Designing a nanobody against the Trk potassium transporter

An isoleucine on a beta strand, with glutamate-bearing helices close by, marked the site addressed on the potassium transporter Trk from Alicyclobacillus. The binder was a nanobody. All structures and outcomes here came from computer predictions of the complex, and none was measured.

Target sequence: MIGRRSPKTIGVIGAGRFGTGAAEELLNNGHDVLLIDKYAEFLEPYASRCSTAIGDAESIEFLAEAGIKDVDAVINAIGDDETASNHVVINCKDFGLYVMAKAKDATHGKILERLGADHVVYPERDSGIRLARLLTRSAILDMVELYEGVFMMEISAGGELIGRTLDQLDLPRRFGAQVLLIIRGDKTIFSVSATDKVCEGDRIAVQGPAEALQKIARRVELENVRS

Starting nanobody sequence: EVQLVESGGGQVETGGSLRLSCQASGSISSIDQMAWFRQRPGKEREFVATIFISGGVTTYGSSVKGRFTISRDNAKSTVYLQMNSLKPEDTAVYYCYALEGGTHSWGQGTQVTVSS

The predicted pose of the binder on its target:
Amino acid sequence: MIGRRSPKTIGVIGAGRFGTGAAEELLNNGHDVLLIDKYAEFLEPYASRCSTAIGDAESIEFLAEAGIKDVDAVINAIGDDETASNHVVINCKDFGLYVMAKAKDATHGKILERLGADHVVYPERDSGIRLARLLTRSAILDMVELYEGVFMMEISAGGELIGRTLDQLDLPRRFGAQVLLIIRGDKTIFSVSATDKVCEGDRIAVQGPAEALQKIARRVELENVRS
Amino acid sequence: EVQLVESGGGQVETGGSLRLSCQASGSISSIDQMAWFRQRPGKEREFVATIFISGGVTTYGSSVKGRFTISRDNAKSTVYLQMNSLKPEDTAVYYCYALEGGTHSWGQGTQVTVSS
């Protein structure tokens, strides 16, 4: 019986640095890629590794003939040509596809959202944020709004968290926040208890208001500096 | 493996027409797509037009749309570029290109010169 990750087929439209980075990651993880650009030299390095098509991605007939309508999802990686980028979103949504799109800037990102892009990314801004977090030794790994005013923060264990049980930390009383789970190596402690101890190398998920979670993060980061 | 031979280049006055031909030979049974590119003096090579061999779908670069037409004769394994309303800016070396089974093939190019 054949092992069971069915490969996905992903259309990558635009073979610049962002698009080829995405294509390489997909290929390295056993997925199929259809790579499209109007510059042949950007496609040539990938010709033996994935399907390629050359042409103007603004044409819906071209996208259909290249095979885009049969892919599982699309990455719109067109950077500088806003008109082409906008048309790709429209055309791919007309095919009923899930579309992730790279935005040139904030204004372009708003346009892509209005045109129906399912997810918009800002690679330069997002990379800048990530670099700042690394430079300042930020403990926050991720933070998302779960519901109106309720957030979940993923944080690297550090500072006062290390070596303490959840009971000793008492985050609910001190901050109005609750540990949901502890990730330790390859395993996850889903049913946390008061006696569970936070260890070096752990990641924890904490739920609460944004202000409370930021206070917890600052205390972790401050304690890391003293260590 | 796939060999491409362009012909039909030459000198023409502004407003004139030329027809380029590109004949493919060798291992041609799996050619998916053929195209024309051009390289103007001091510029990078740029996309002109492409055609899918089996479906006949075409697309064009914005600077040539409406003036140039790509077509095919599958029996002769030949692709044509009809260039109308030529401008001095169309002066370039025109290259034929084929995509065959993951292999990219280029012709040697043919010179088109459009005089004022």
């Amino acid at each position: 019986m054949i092992g069971r990750r069915s490969p996905k087929t992903i259309g990558v439209i635009g073979a610049g640095r962002f698009g080829t980075g995405a294509a390489e990651e997909l290929l390295n993880n056993g997925h199929d890629v259809l790579l499209i650009d109007k510059y042949a030299e950007f496609l040539e390095p990938y010709a033996s590794r994935c399907s390629t098509a050359i042409g103007d991605a603004e044409s819906i007939e071209f996208l259909a003939e290249a095979g885009i309508k049969d892919v599982d999802a699309v990455i719109n990686a067109i950077g500088d040509d806003e008109t082409a980028s906008n048309h790709v979103v429209i055309n791919c949504k007309d095919f009923g596809l899930y579309v992730m799109a790279k935005a040139k800037d904030a204004t372009h990102g708003k346009i892509l959202e209005r045109l129906g892009a399912d997810h918009v990314v800002y690679p330069e801004r997002d990379s800048g944020i990530r670099l700042a977090r690394l430079l300042t030794r930020s403990a926050i790994l991720d933070m998302v709004e779960l519901y109106e005013g309720v957030f979940m923060m993923e944080i690297s264990a550090g500072g006062e968290l290390i070596g303490r049980t959840l009971d000793q930390l008492d985050l609910p009383r001190r901050f109005g926040a609750q540990v949901l789970l502890i990730i330790r190596g390859d395993k996850t402690i889903f049913s946390v208890s008061a006696t569970d101890k936070v260890c070096e190398g752990d990641r924890i998920a904490v739920q609460g208001p944004a202000e409370a979670l930021q206070k917890i993060a600052r205390r972790v980061e401050l304690e890391n500096v003293r260590s | 493996e796939v060999q491409l031979v362009e012909s039909g280049g030459g000198q023409v006055e502004t407003g004139g027409s030329l027809r380029l031909s590109c004949q493919a030979s060798g291992s041609i049974s799996s050619i998916d797509q053929m195209a024309w590119f051009r390289q103007r003096p001091g510029k990078e090579r740029e996309f002109v037009a492409t055609i899918f061999i089996s479906g006949g779908v075409t697309t064009y670069g914005s600077s040539v749309k409406g003036r140039f037409t790509i077509s095919r004769d599958n029996a002769k394994s030949t692709v044509y570029l009809q260039m109308n309303s030529l401008k001095p800016e169309d002066t370039a070396v025109y290259y034929c290109y084929a995509l065959e089974g993951g292999t990219h093939s280029w012709g040697q190019g043919t010179q088109v010169t459009v005089s004022s």

Numbering ran sequentially along each chain, with no antibody scheme applied. That isoleucine was target Ile54. In the starting model, nanobody Gln33, from the CDR1 loop, lay against it and hydrogen-bonded to its backbone, while framework Phe37 and CDR3 Tyr97 covered both it and target Ala40. From CDR2, Phe52 and Val57 met the target helix spanning Glu61 to Ala66. Nanobody His104 and Trp106 met another helix around target Glu44. This nanobody was the first working design, and each round was built on, and compared with, the working design of the moment.

1. Replacing glycine 102 with serine in CDR3 made the modelled interaction stronger. The glycine had only grazed target Ala47, and the serine lightly touched both Ala47 and Ser48. No new hydrogen bond appeared, so the gain may have come from a little extra contact or a less flexible loop. Ser102 entered the working design.

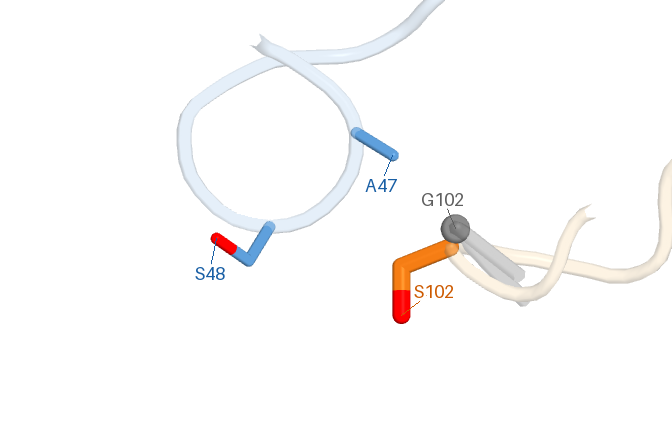
Glycine 102 to serine beside target Ala47 and Ser48, with the old side chain gray, the new one orange and target residues blue. Only one of the repeated predictions is pictured each time, with dashes for its possible hydrogen bonds; the description keeps to bonds found in a majority of the models.

2. The replacement of glutamine 33 to methionine in CDR1 scored far below the working design. Gln33 had rested on target Ile54 and bonded to its backbone, whereas the methionine variant could not be placed reliably. Methionine has a similar length but lacks the amide, which suggested that the hydrogen bond mattered. Gln33 stayed.

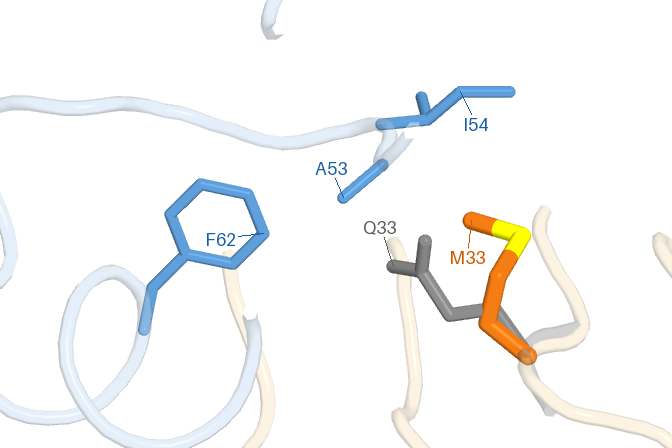
Glutamine 33 to methionine, overlaid on the earlier design's pose, with target Ala53, Ile54 and Phe62.

3. Changing serine 102 to phenylalanine left the nanobody much less likely to bind, by the model. Serine had sat lightly against target Ala47 and Ser48, and with phenylalanine no dependable complex emerged. A large, rigid ring was probably too much to fit so near the target helix. Ser102 was kept.

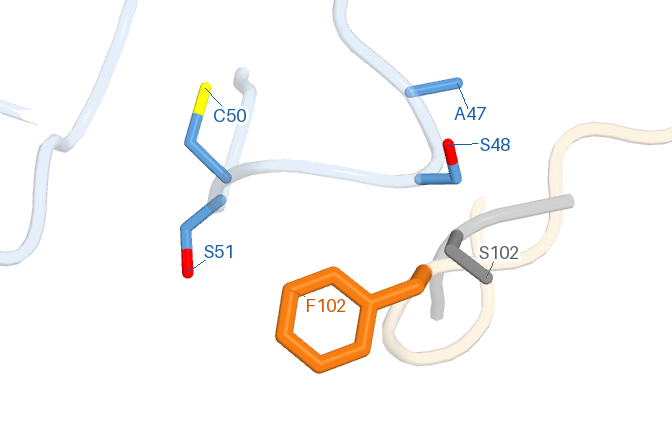
Serine 102 to phenylalanine, with target Ala47, Ser48, Cys50 and Ser51.

4. With the replacement of phenylalanine 52 to leucine in CDR2, the modelled interaction became much weaker. The ring had pressed against target Phe62, Glu65 and Ala66, and without it the nanobody's position became uncertain. Leucine is also hydrophobic, so this patch seemed to depend on shape as well as on a nonpolar surface. Phe52 remained.

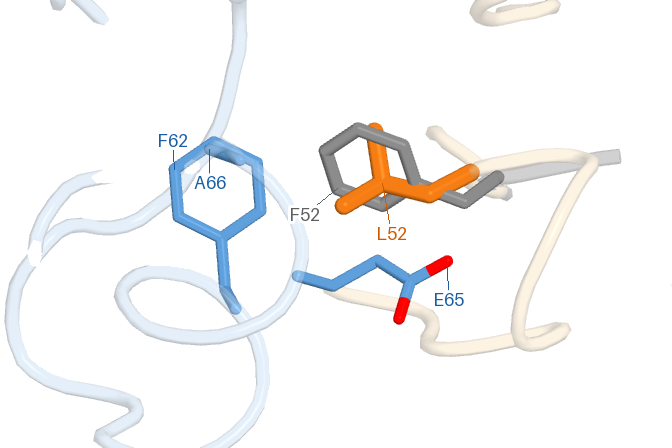
Phenylalanine 52 to leucine, with target Phe62, Glu65 and Ala66.

5. Changing the nanobody's glycine 55 to alanine, also in CDR2, put it far below the working design. The glycine had made only a glancing contact with target Glu65, yet the variant had no trustworthy placement. So faint a contact did not explain the loss. Glycine can adopt backbone angles that strain other residues, and the loop may have needed that freedom. The glycine was retained.

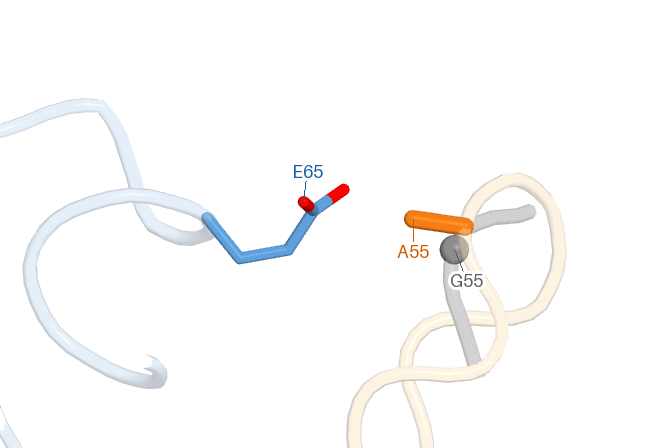
Nanobody glycine 55 to alanine, with target Glu65.

6. A change of serine 102 to isoleucine weakened the modelled interaction. Isoleucine settled against target Ala47 and Ser48, which serine had merely brushed, so closer contact brought no benefit. Together with the larger loss for phenylalanine, this suggested that bulk beyond serine was increasingly costly here. The working design kept Ser102.

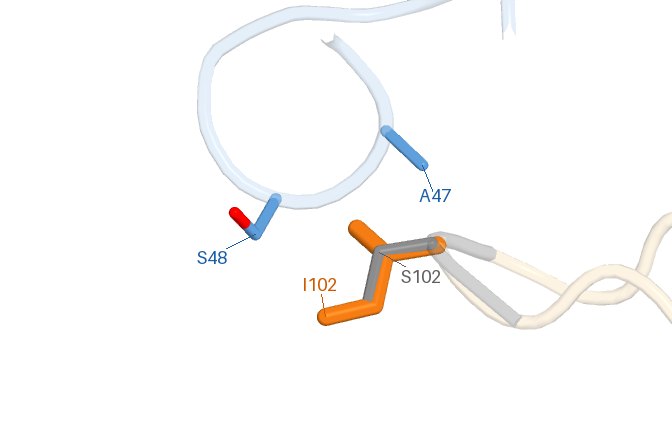
Serine 102 to isoleucine, with target Ala47 and Ser48.

7. Changing phenylalanine 52 to tyrosine made binding far less likely, by the model. The original ring had fitted against target Phe62, Glu65 and Ala66, but the variant gave no convincing arrangement. Tyrosine adds only a hydroxyl, which may have crowded the helix or been buried without a bonding partner. An aromatic ring alone was evidently not enough, and Phe52 stayed.

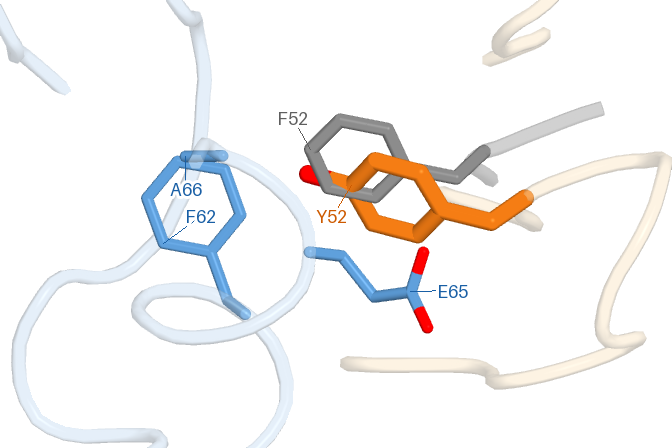
Phenylalanine 52 to tyrosine, with target Phe62, Glu65 and Ala66.

8. After a change of glutamine 33 to leucine, the modelled interaction was much weaker. Leucine might have seemed a natural partner for target Ile54, but its side chain could not reproduce glutamine's hydrogen bond to that residue's backbone, and the model found no secure fit. As with methionine, nonpolar contact appeared unable to stand in for the amide. The replacement was dropped.

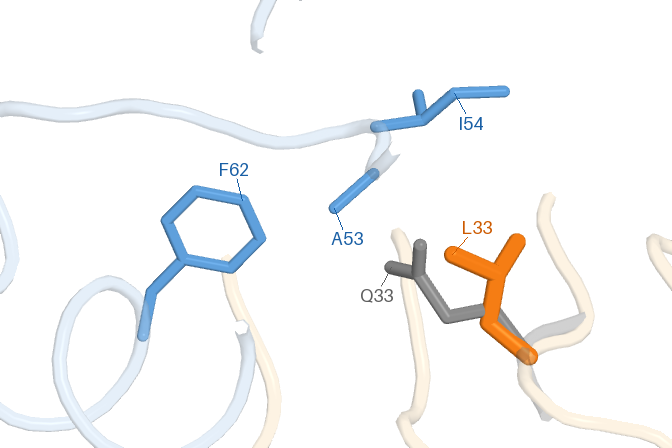
Glutamine 33 to leucine, overlaid on the earlier design's pose, with target Ala53, Ile54 and Phe62.

9. The variant taking glutamine 33 to arginine scored far below the working design. Glutamine's hold on target Ile54 gave way to a complex too uncertain to interpret. Arginine can donate hydrogen bonds, but it is longer and charged, so the strand probably called for a polar group with a particular reach. Gln33 was again retained.

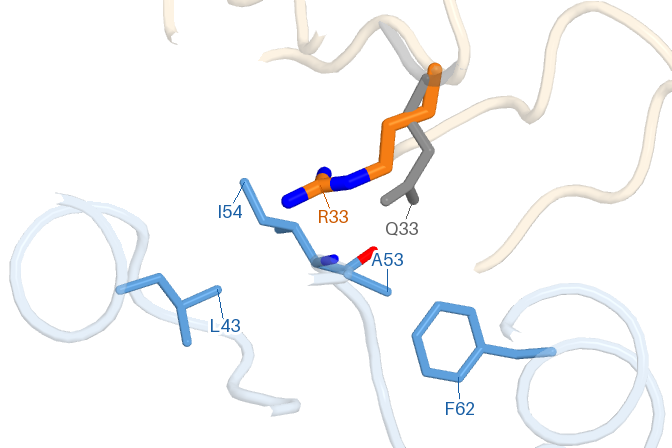
Glutamine 33 to arginine, overlaid on the earlier design's pose, with target Leu43, Ala53, Ile54 and Phe62.

10. This round paired phenylalanine 52 to arginine with serine 54 to alanine, both in CDR2, and the nanobody became much less likely to bind, by the model. Phe52 had lain on target Phe62, Glu65 and Ala66, while nanobody Ser54 had just reached Glu65. Arginine could in principle have paired with that glutamate, but no reliable structure resulted. Loss of the ring was a plausible cause given the earlier rounds, although the effects could not be separated. Neither replacement was kept.

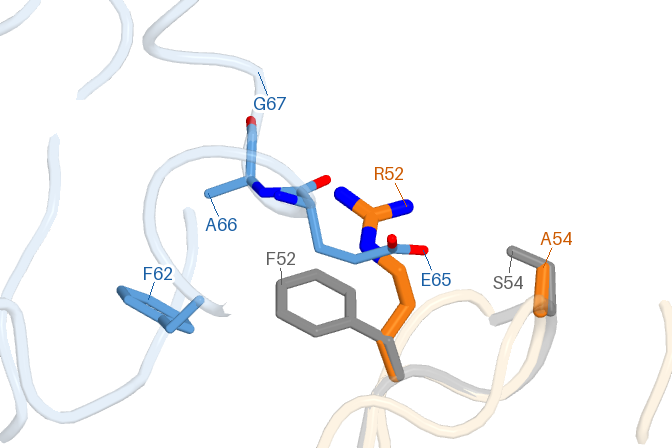
Phenylalanine 52 to arginine and serine 54 to alanine, overlaid on the earlier design's pose, with target Phe62, Glu65, Ala66 and Gly67.

11. Changing leucine 99 to serine in CDR3 greatly weakened the modelled interaction. Leucine had only skimmed target Thr52 and Ala53, yet the serine variant could not be positioned with confidence. Those contacts were too light to account for the result. Perhaps leucine supported the shape of its own loop or sheltered the interface from water. Leu99 remained.

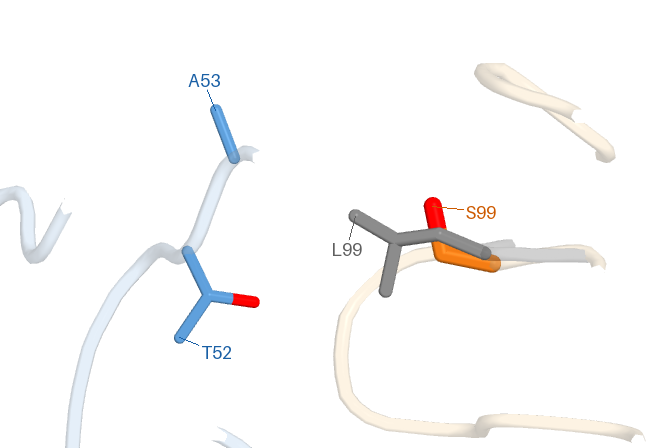
Leucine 99 to serine, overlaid on the earlier design's pose, with target Thr52 and Ala53.

12. The replacement of histidine 104 to tyrosine in CDR3 scored above the working design. Histidine had lain against target Leu43, Glu44 and Ala47, whereas tyrosine rested on Glu44 alone. The contacts therefore offered no clear explanation, though the broader ring may have covered the nonpolar stem of the glutamate better. Tyr104 joined Ser102 in the working design.

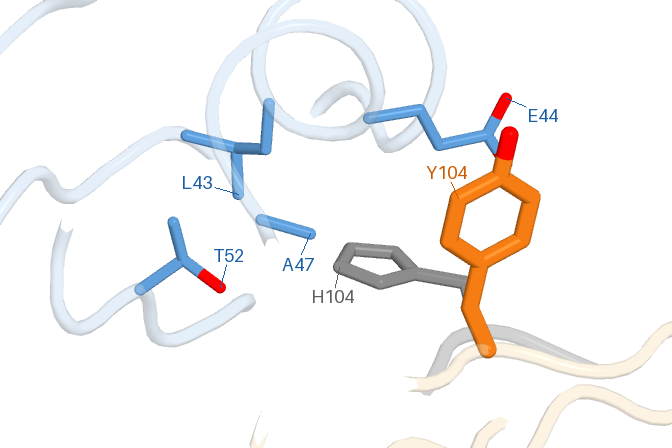
Histidine 104 to tyrosine, with target Leu43, Glu44, Ala47 and Thr52.

13. Combining glutamine 33 to glutamate with tyrosine 104 to histidine made the modelled interaction far weaker. Gln33 had bonded to target Ile54 and Tyr104 had leaned on target Glu44, but the variant had no well-defined placement. Restoring histidine undid the previous round's replacement. Glutamate kept glutamine's shape while trading a hydrogen-bond donor for a negative charge, near an already acidic surface. Either change could have contributed, and both were discarded.

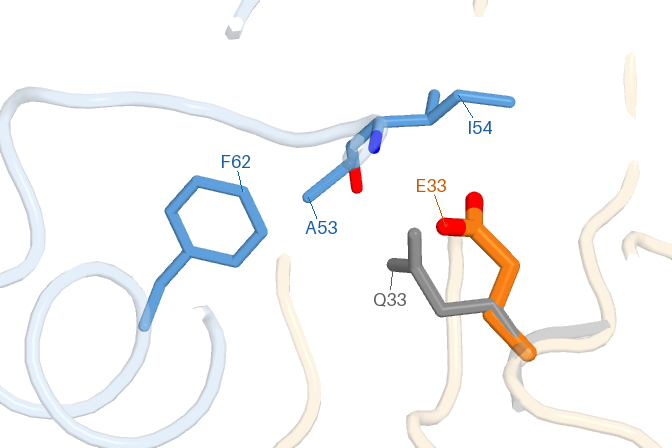
Glutamine 33 to glutamate, overlaid on the earlier design's pose, with target Ala53, Ile54 and Phe62.

14. Together, valine 57 to threonine in CDR2 and glycine 101 to proline in CDR3 made the nanobody more likely to bind, by the model. Valine had rested on target Glu61 and Glu65. Threonine, similar in shape but bearing a hydroxyl, kept those contacts, reached target Phe62, and hydrogen-bonded to Glu65 through both side chain and backbone. Gly101 had made no lasting contact, whereas proline brushed target Ala47 and Cys50 and may have stiffened the loop. Nanobody Leu99 also settled onto target Ala53. Neither replacement was tested alone, so neither could be credited separately. Both were carried forward.

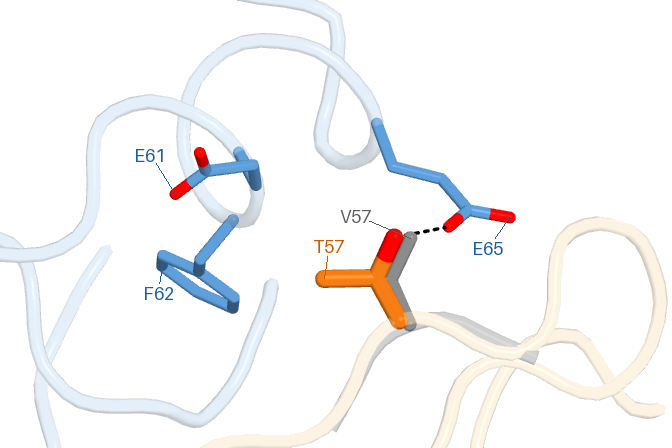
Valine 57 to threonine, with target Glu61, Phe62 and Glu65.

15. With a change of phenylalanine 52 to isoleucine, the nanobody scored below the working design. Isoleucine met the same target residues, Phe62, Glu65 and Ala66, but its smaller, branched side chain presumably fitted them less well than the flat ring. The loss was milder than with leucine, although the working design had changed in between and the two were not directly comparable. Phe52 was kept.

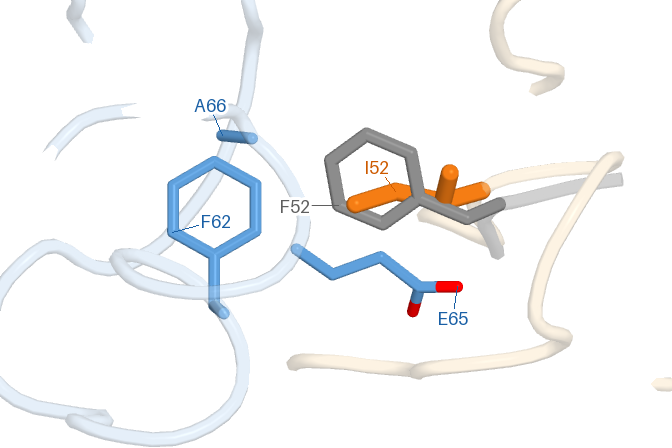
Phenylalanine 52 to isoleucine, with target Phe62, Glu65 and Ala66.

The best design overall came from round 14. It carried valine 57 to threonine, glycine 101 to proline, glycine 102 to serine and histidine 104 to tyrosine. It scored far above the starting nanobody, and its interface was predicted with confidence.

Final nanobody sequence: EVQLVESGGGQVETGGSLRLSCQASGSISSIDQMAWFRQRPGKEREFVATIFISGGTTTYGSSVKGRFTISRDNAKSTVYLQMNSLKPEDTAVYYCYALEPSTYSWGQGTQVTVSS

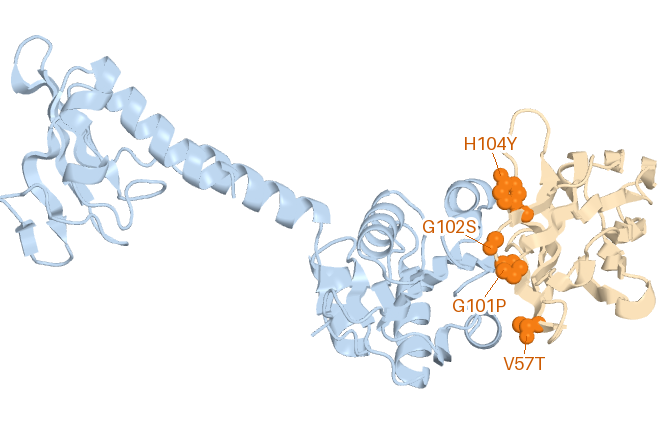
The whole final complex, with the target pale blue, the nanobody pale orange and the side chains that differ from the start as orange spheres.

At the target strand, the predictions favored a neutral amide, nanobody Gln33, bonded to the backbone of target Ile54. Nanobody Phe37, Phe47 and Tyr97 gathered around that isoleucine, and Trp106 bonded to target Glu44, although these aromatic positions were never varied. At the helix bearing target Phe62 and Glu65, the model preferred the plain ring of nanobody Phe52. Beside it in the final structure, nanobody Gly55 and Thr57 hydrogen-bonded to Glu65, and Thr59 to the backbone of target Asp56. In CDR3, the predictions favored a hydrophobic Leu99, a small Ser102 and an aromatic Tyr104, along with Pro101, which was tested only alongside Thr57. They argued against giving up the amide at nanobody position 33, replacing or hydroxylating the ring at 52, adding even a methyl group at 55, making 99 small and polar, or putting a bulky hydrophobic side chain at 102.